# Interface swaps in an antibody against a DUF6894 family protein

The target was a DUF6894 family protein from Bradyrhizobium sp. LHD-71.

Target sequence: MPRYFFNVYNGTERHVDDVGEVLLGCREAWHEATISAGQSLRGLDGKLLLGSDWCMEVLDESGHKLYSLHVSATVHE

Starting antibody Fv, numbered sequentially along each chain: VH: QVQLVESGGGLVKPGGSLRLSCAASGFTFSDAVMNWVRQAPGKGLEWVGRIISNKGGVTTDHAAPVKGRFAISRDDSENTLYLQMNSLKTEDTAVYYCTTKLSIAGVPFFRTLDVWGQGTMVTVSS VL: DIQMTQSPSSLSASVGDRVTITCRAGQSVDFKLNWYQQKPGKAPKLLIYAADNLQSGVPSRFSGSGSGTDFTLTISSLQREDFATYYCQQGYSTYSFGGGTKVEIK

Here is the predicted structure of the unmutated complex.
């Protein structure tokens, strides 16, 4: 079964996933990415600095980027 | 049935060597990230290292106290994980567990350890 | 490597008590904090993964909470079989365990 990697940039530091997860395919990898992103955003508890980006990248074993999920916050006057 | 069984523990003098084995069954071993975790008598858990099978061979990582002295290997055709321990010190005395994460639908990913063997005791003493 | 500080190191409690154990990481570990139970002479058992998700077969009296650096394991009504040592473990960059919390019968 293929292995997928989930890298995260949280606005201040980059977390490289060097372990990965074995999943049935890329649809399952996307599903896991959306669940993980939801958990990560909940866990920030308002600590994501306004004007910052949060990004998750999903890669395959060859290092090809399959998906990017971006969350950004903007302050409006 | 998913099972991990450690063996090869025993008494060894400081400076000696020992090789631990972990026999795995009930899952696709080559897909699994395999870990060693140790526990000194009366003390807490300490991660020792991990090994991943990938396209180009294996990738290993070790905790600082054992780096350069311990080597993790695996034989995917025999479903067996190994720990070669060299230059043993009295502080290496511990129960050694092999452990891994099994992905089952709906389980979040990232370095959980949900399958454990029963451990094998290594005693380093003069 | 990320330092994990557990408190208290031990506690005494009676059956039926609410027990709270805390774990602090030296830097943010996001939601990637796991809890394990270990009974004497046995291997650790995963209780809680990703901060607040119960592992299959774990009683609902166990719950986890927190994110970032501060995490809590709660046992809502302590049972005789819950007397054990509990460990937190971060999975953010490597694998680091807290020092453990021994829960003893009063």
């Amino acid at each position: 079964m293929p292995r997928y990697f989930f890298n995260v940039y949280n606005g201040t530091e980059r977390h490289v996933d060097d372990v990965g997860e074995v999943l049935l395919g890329c649809r399952e990898a996307w599903h896991e990415a959306t669940i993980s992103a939801g958990q990560s955003l909940r866990g920030l508890d308002g600590k994501l600095l306004l004007g910052s980006d949060w990004c998750m990248e999903v890669l395959d074993e060859s290092g090809h980027k399959l998906y990017s999920l971006h969350v950004s916050a903007t302050v409006h006057e | 049935q998913v099972q991990l069984v450690e063996s090869g523990g025993g008494l060894v003098k400081p400076g000696g060597s020992l090789r631990l084995s972990c026999a795995a069954s009930g899952f696709t071993f080559s897909d699994a990230v395999m870990n060693w975790v140790r526990q000194a008598p009366g003390k807490g858990l300490e991660w020792v290292g991990r090994i991943i099978s990938n396209k180009g061979g294996v990738t290993t990582d070790h905790a600082a106290p054992v780096k350069g002295r311990f080597a993790i290997s695996r034989d995917d055709s025999e479903n067996t994980l190994y720990l070669q321990m060299n230059s043993l010190k009295t502080e290496d005395t511990a129960v050694y567990y092999c452990t891994t994460k099994l992905s089952i639908a709906g389980v979040p990913f990232f370095r959980t350890l949900d399958v454990w063997g029963q451990g094998t005791m290594v005693t380093v003493s003069s | 490597d990320i330092q994990m500080t557990q408190s208290p190191s031990s506690l005494s409690a009676s059956v039926g008590d609410r027990v709270t154990i805390t774990c602090r990481a030296g830097q943010s570990v996001d939601f990637k904090l796991n809890w394990y139970q270990q009974k004497p002479g046995k291997a650790p058992k995963l209780l809680i993964y990703a901060a607040d998700n119960l592992q299959s077969g774990v009683p609902s009296r166990f719950s986890g909470s927190g994110s970032g650096t501060d995490f809590t394991l709660t046992i809502s009504s302590l049972q005789r079989e819950d007397f054990a040592t509990y460990y937190c473990q971060q999975g953010y960059s490597t694998y680091s365990f807290g020092g453990g919390t021994k829960v003893e019968i009063k």

All structures and effects on binding described here were computed, and none was measured.

## The target helix and the loop around Val19

Step 1, light-chain D30T, lowered computed binding relative to the starting design, which remained the incumbent. Asp30 in CDR-L1 had hydrogen-bonded to Ser40 on a target helix. The variant could not be placed reliably, but the shorter, neutral threonine may have been a poorer partner for that hydroxyl.

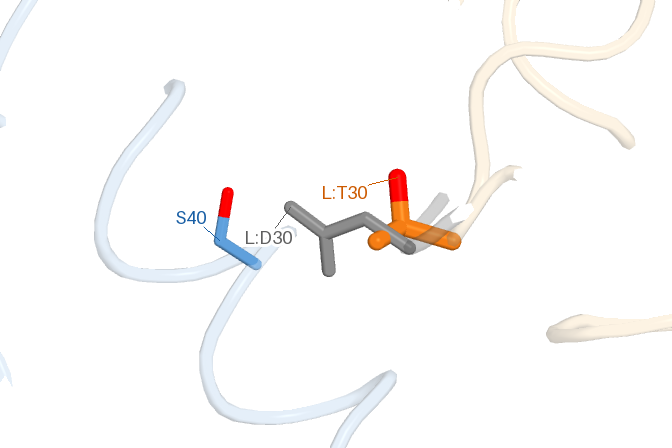
Light-chain D30T beside target Ser40, with the old side chain in gray, the new one in orange and the target in blue. Each close-up shows one of several predicted models, with close polar atoms joined by dashes; some don't hold up in repeat predictions, and the text doesn't count them.

In step 2, heavy-chain I52L was inferior by the score. Ile52 in CDR-H2 had packed against target Val19, and the leucine variant gave no dependable model. Since both side chains are hydrophobic and equal in size, the position of the branch may have mattered.

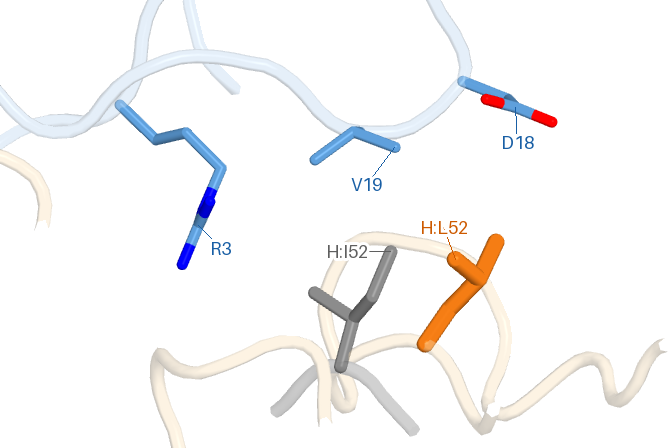
Heavy-chain I52L with target Arg3, Asp18 and Val19.

Heavy-chain F109M, in step 3, left predicted affinity about level and was not kept. Phe109 in CDR-H3 had lain against target Phe6, Glu21, Glu32 and Ser36, of which methionine retained Phe6 and Glu21. The salt bridge from heavy-chain Arg111 to target Asp18 also disappeared, as did the packing of light-chain Phe31 against target Ser36. The ring at 109 apparently contributed less than its contacts suggested.

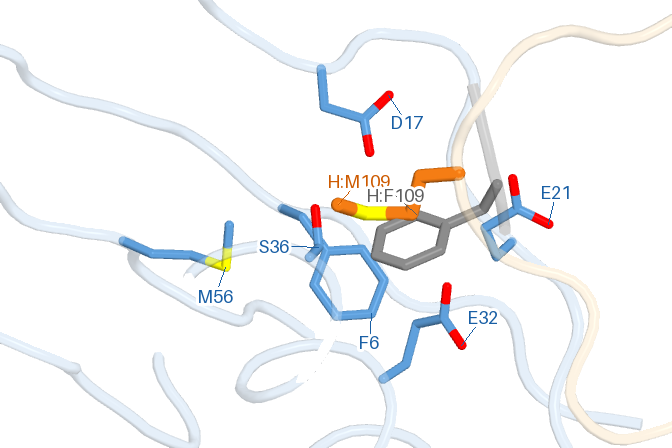
Heavy-chain F109M among target residues including Phe6, Glu21, Glu32 and Ser36.

Step 4, heavy-chain R111Y, was computed to be neutral, and the incumbent stood. Arg111 in CDR-H3 had paired with target Asp18 and packed against Val19. Tyrosine kept the packing and hydrogen-bonded to target Asp17, perhaps offsetting the lost salt bridge. Elsewhere, heavy-chain Asp61 approached the like-charged Asp18, and heavy-chain Arg50 lost its packing against Val19.

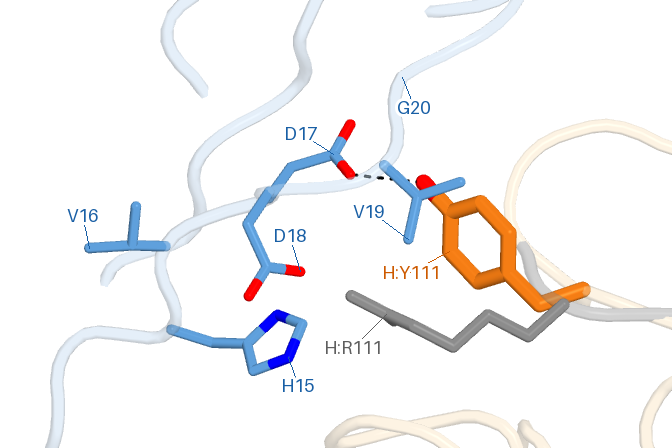
Heavy-chain R111Y beside the target segment from His15 to Gly20.

Computed binding hardly moved with light-chain F31L in step 5, and the swap was set aside. Phe31 in CDR-L1 had covered target Ser36, Gln39 and Ser40, whereas leucine met Gln39, Arg42 and Gly43. Light-chain Asp30 and Ser67 lost their hydrogen bonds to this helix, while heavy-chain Phe110 gained contact with Gln39. An aliphatic side chain seemed an adequate substitute.

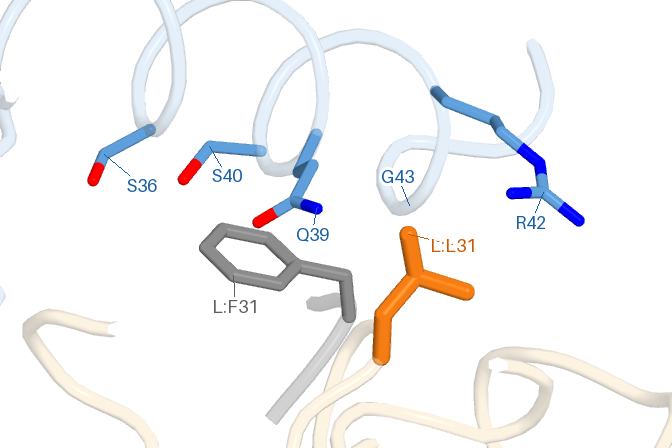
Light-chain F31L with target Ser36, Gln39, Ser40, Arg42 and Gly43.

## CDR-H1, CDR-H2 and the light-chain loops

In step 6, heavy-chain S30E was equivalent by the score and was not adopted. Serine and glutamate alike only grazed target Arg3 from CDR-H1, so the added charge found no salt bridge. CDR-H3 rearranged without net benefit, with heavy-chain Pro108 meeting target Phe6 and Ser36 and heavy-chain Phe109 shifting to target Val8.

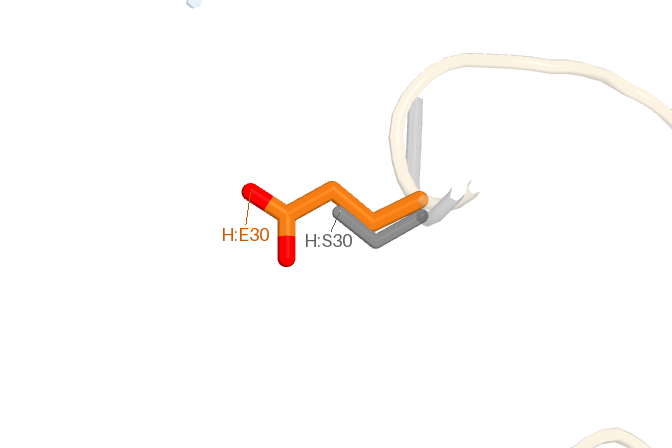
Heavy-chain S30E, with no target residue near enough to be drawn.

Step 7, heavy-chain I52R, was predicted to destabilize the complex. No trustworthy pose showed what replaced the contact of Ile52 with target Val19. Together with the leucine result, this suggested a preference for a compact, β-branched hydrophobic residue.

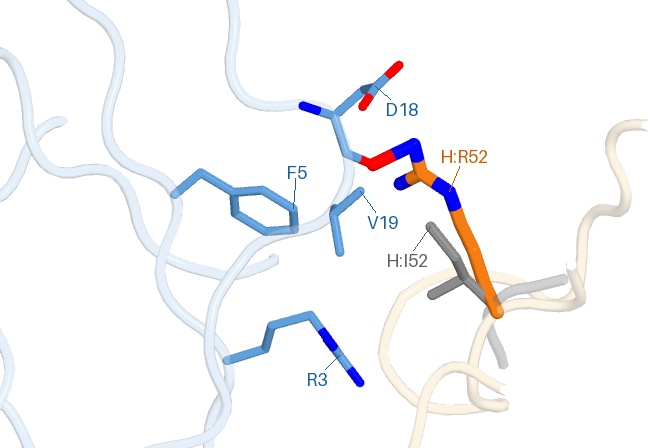
Heavy-chain I52R with target Arg3, Phe5, Asp18 and Val19.

Light-chain S93R made little difference to predicted affinity in step 8 and was dropped. Ser93 in CDR-L3 had only brushed target His15, and arginine did no more, as might be expected at the rim of an interface.

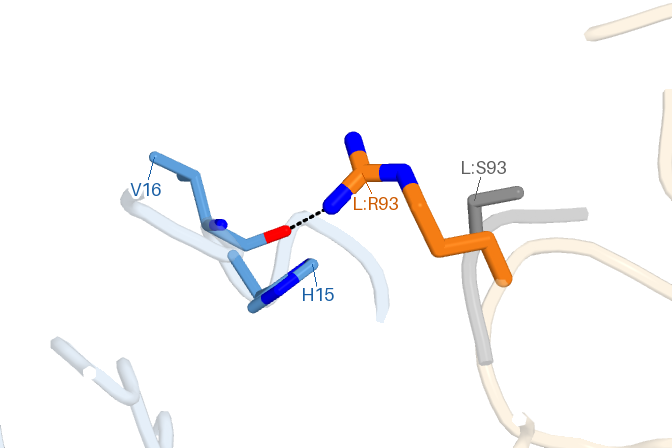
Light-chain S93R near target His15 and Val16.

With light-chain F31S in step 9, computed binding went down. The variant's pose was uncertain, but serine was probably too small and polar to replace the packing of Phe31 across target Ser36, Gln39 and Ser40. Because leucine had been tolerated, nonpolar bulk appeared more important than aromaticity.

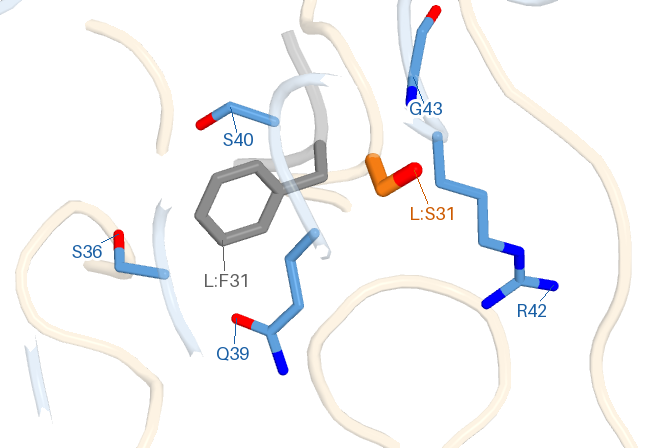
Light-chain F31S beside target Ser36, Gln39, Ser40, Arg42 and Gly43.

## The target surface around His15, Glu21 and Ser40

In step 10, heavy-chain F109G increased predicted affinity, and the variant became the incumbent. Glycine gave up the ring's packing against target Phe6, Glu21, Glu32 and Ser36 and only skimmed Asp17, Gly20 and Glu21. However, heavy-chain Pro108 gained packing against target Ser36, and heavy-chain Ile52 against target Arg3. Removing the side chain may have let the loop settle in a way that neither phenylalanine nor methionine allowed.

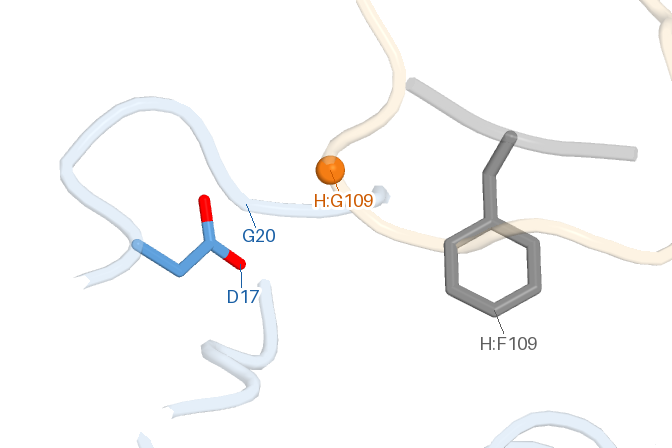
Heavy-chain F109G near target Asp17 and Gly20, with the old binder laid onto the new pose.

Step 11, light-chain Y92S, was inferior by the score to this new incumbent. Tyr92 in CDR-L3 had packed against target His15 and made a backbone hydrogen bond to it. Serine scarcely reached His15, suggesting that the ring had also helped to position the backbone.

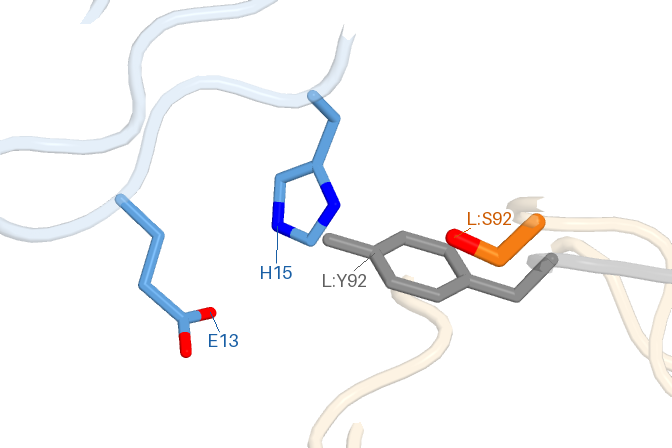
Light-chain Y92S with target Glu13 and His15.

Light-chain Y92F, in step 12, was computed to be unfavorable. Phenylalanine preserved the ring that had met target His15, yet the complex could not be modelled with confidence. The tyrosine hydroxyl therefore seemed to matter, although the contacts did not explain why.

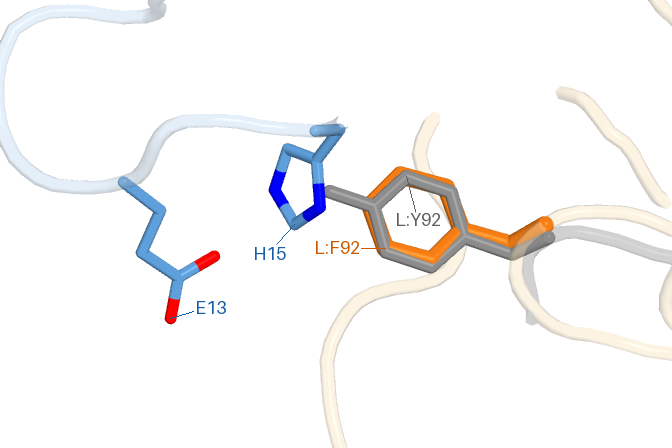
Light-chain Y92F with target Glu13 and His15.

Step 13 repeated heavy-chain R111Y, now alongside Gly109, and predicted affinity decreased. The swap removed the charge that had paired with target Asp18, and no reliable pose emerged. Given its neutral result in step 4, the glycine-containing loop may have depended more on Arg111 as an anchor.

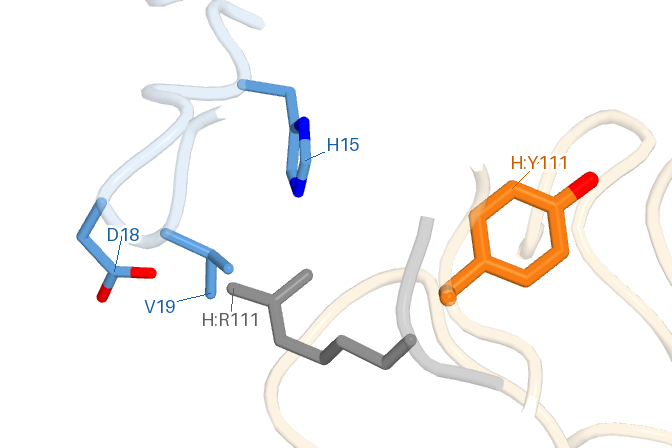
Heavy-chain R111Y with target His15, Asp18 and Val19.

In step 14, heavy-chain V33I sent computed binding sharply down. Val33 in CDR-H1 had rested against target Val19. The variant's placement was unresolved, but so large a penalty for an extra methylene suggested a tight fit with no spare room.

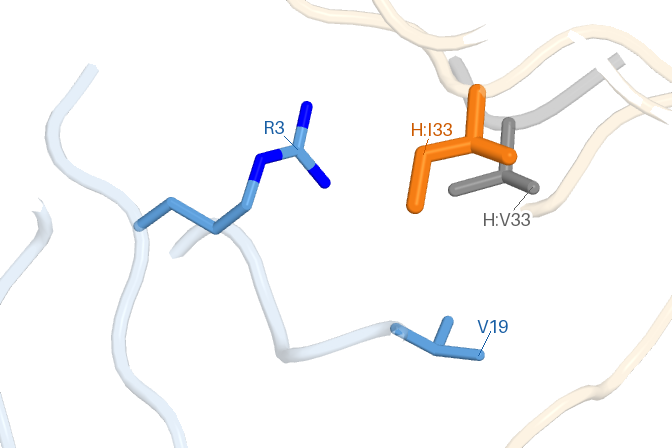
Heavy-chain V33I beside target Arg3 and Val19.

Light-chain D30M was predicted to destabilize the complex in step 15. In the incumbent, Asp30 both packed against target Ser40 and hydrogen-bonded to it, while the methionine variant lacked a credible pose. As with threonine, loss of the carboxylate, a strong hydrogen-bond acceptor, was a plausible cause.

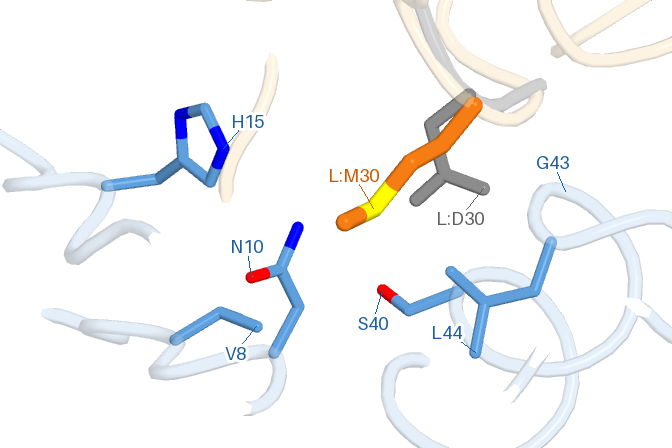
Light-chain D30M among target residues including His15, Ser40, Gly43 and Leu44.

## CDR-H3 beside target Glu32

Step 16, heavy-chain P108N, was far superior by the score and was carried forward with Gly109. Proline had packed against target Phe6, Glu32 and Ser36, whereas Asn108 made a backbone hydrogen bond to Glu32. Proline restricts the backbone and lacks an amide hydrogen, so its replacement may have supplied both the freedom and the donor for that bond.

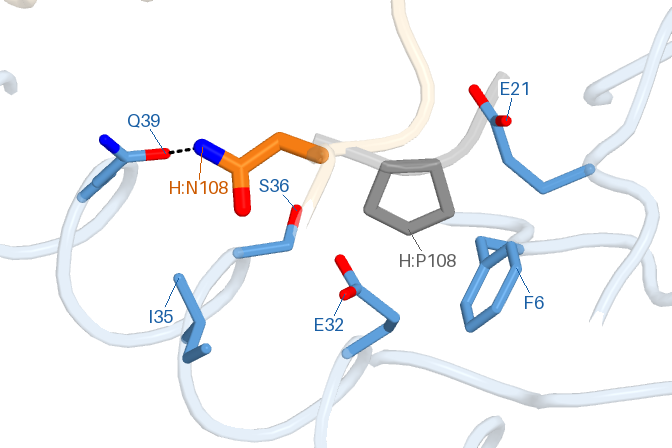
Heavy-chain P108N with target Phe6, Glu21, Glu32, Ile35, Ser36 and Gln39.

With heavy-chain V107A in step 17, computed binding went up, and the swap joined the incumbent. Val107 had made a backbone hydrogen bond to target Glu32, while alanine lay only loosely against Glu21, Leu23 and Glu32. The gains appeared elsewhere: heavy-chain Asn108 packed against target Ile35, heavy-chain Phe110 met target Phe6, and light-chain Ala50 formed a backbone hydrogen bond to target Gln39. The smaller side chain probably let other residues seat more closely.

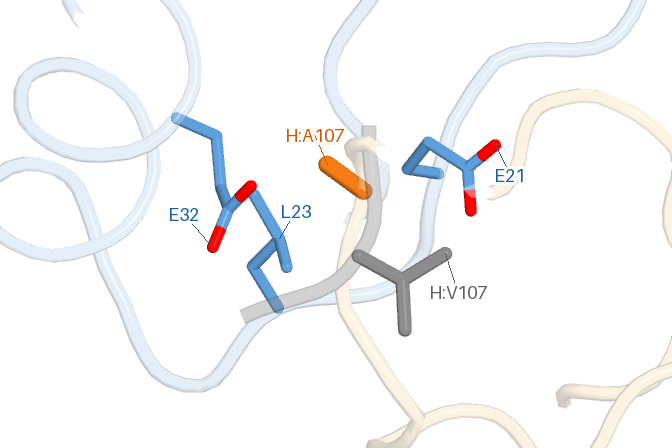
Heavy-chain V107A near target Glu21, Leu23 and Glu32.

Step 18, the reversion heavy-chain N108P, was computed to be strongly unfavorable, so asparagine stayed. Asn108 had made a backbone hydrogen bond to target Glu32, packed against Ile35 and hydrogen-bonded to Gln39, whereas proline only packed against Ser36. Heavy-chain Lys55 also lost a hydrogen bond to target Ser62, although heavy-chain Arg50 regained packing against target Val19. The result supported the inference that this helix face rewarded hydrogen bonding from position 108.

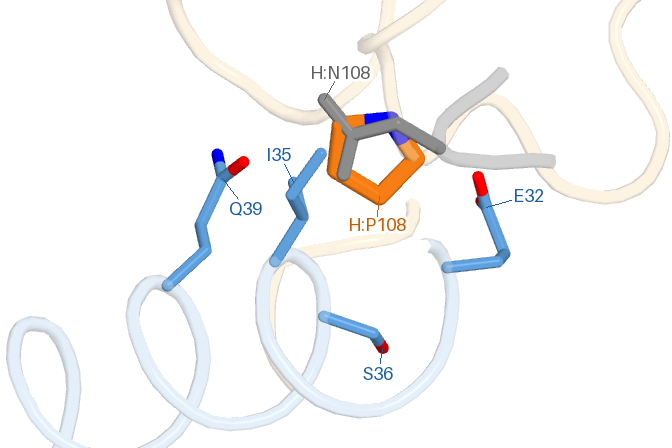
Heavy-chain N108P with target Glu32, Ile35, Ser36 and Gln39.

## The whole interface

The best design carried heavy-chain V107A + P108N + F109G, all in CDR-H3. It was far superior to the start by the score, although its interface was predicted with only moderate confidence.

Final sequence: VH: QVQLVESGGGLVKPGGSLRLSCAASGFTFSDAVMNWVRQAPGKGLEWVGRIISNKGGVTTDHAAPVKGRFAISRDDSENTLYLQMNSLKTEDTAVYYCTTKLSIAGANGFRTLDVWGQGTMVTVSS VL: DIQMTQSPSSLSASVGDRVTITCRAGQSVDFKLNWYQQKPGKAPKLLIYAADNLQSGVPSRFSGSGSGTDFTLTISSLQREDFATYYCQQGYSTYSFGGGTKVEIK

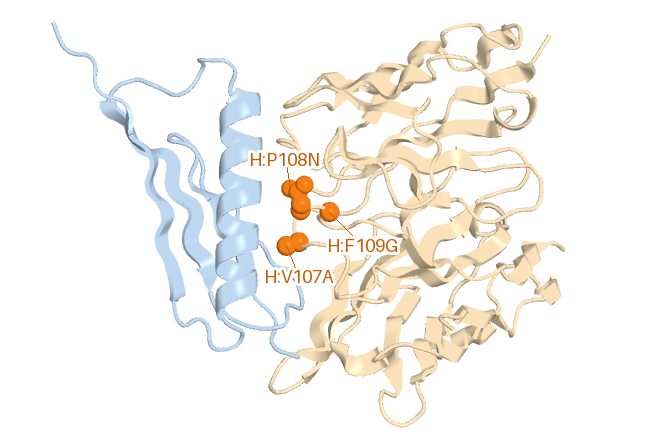
The whole final complex, with the target in pale blue, the binder in pale orange and the side chains that differ from the start as orange spheres.

Against the target helix, the predictions favored a CDR-H3 with small residues at heavy-chain 107 and 109 flanking a hydrogen-bonding asparagine at 108, with heavy-chain Phe110 packing against target Phe6 and Ser36. They also favored aspartate at light-chain 30 for target Ser40 and a sizeable hydrophobic side chain at light-chain 31.

Along the target loop, they favored closely fitting heavy-chain Val33 and Ile52 around Val19, heavy-chain Arg111 opposite Asp18, and light-chain Tyr92 against His15. Salt bridges from heavy-chain Arg50 and Lys101 and light-chain Asp52 to target Asp18, Glu21 and Arg42, respectively, were present in the final model but were never tested by a swap.

The predictions argued against proline at heavy-chain 108, enlarging or reshaping the side chains around target Val19, serine at light-chain 31, and giving up light-chain Asp30 or Tyr92. Adding charge at the rim, at heavy-chain 30 or light-chain 93, brought no predicted benefit.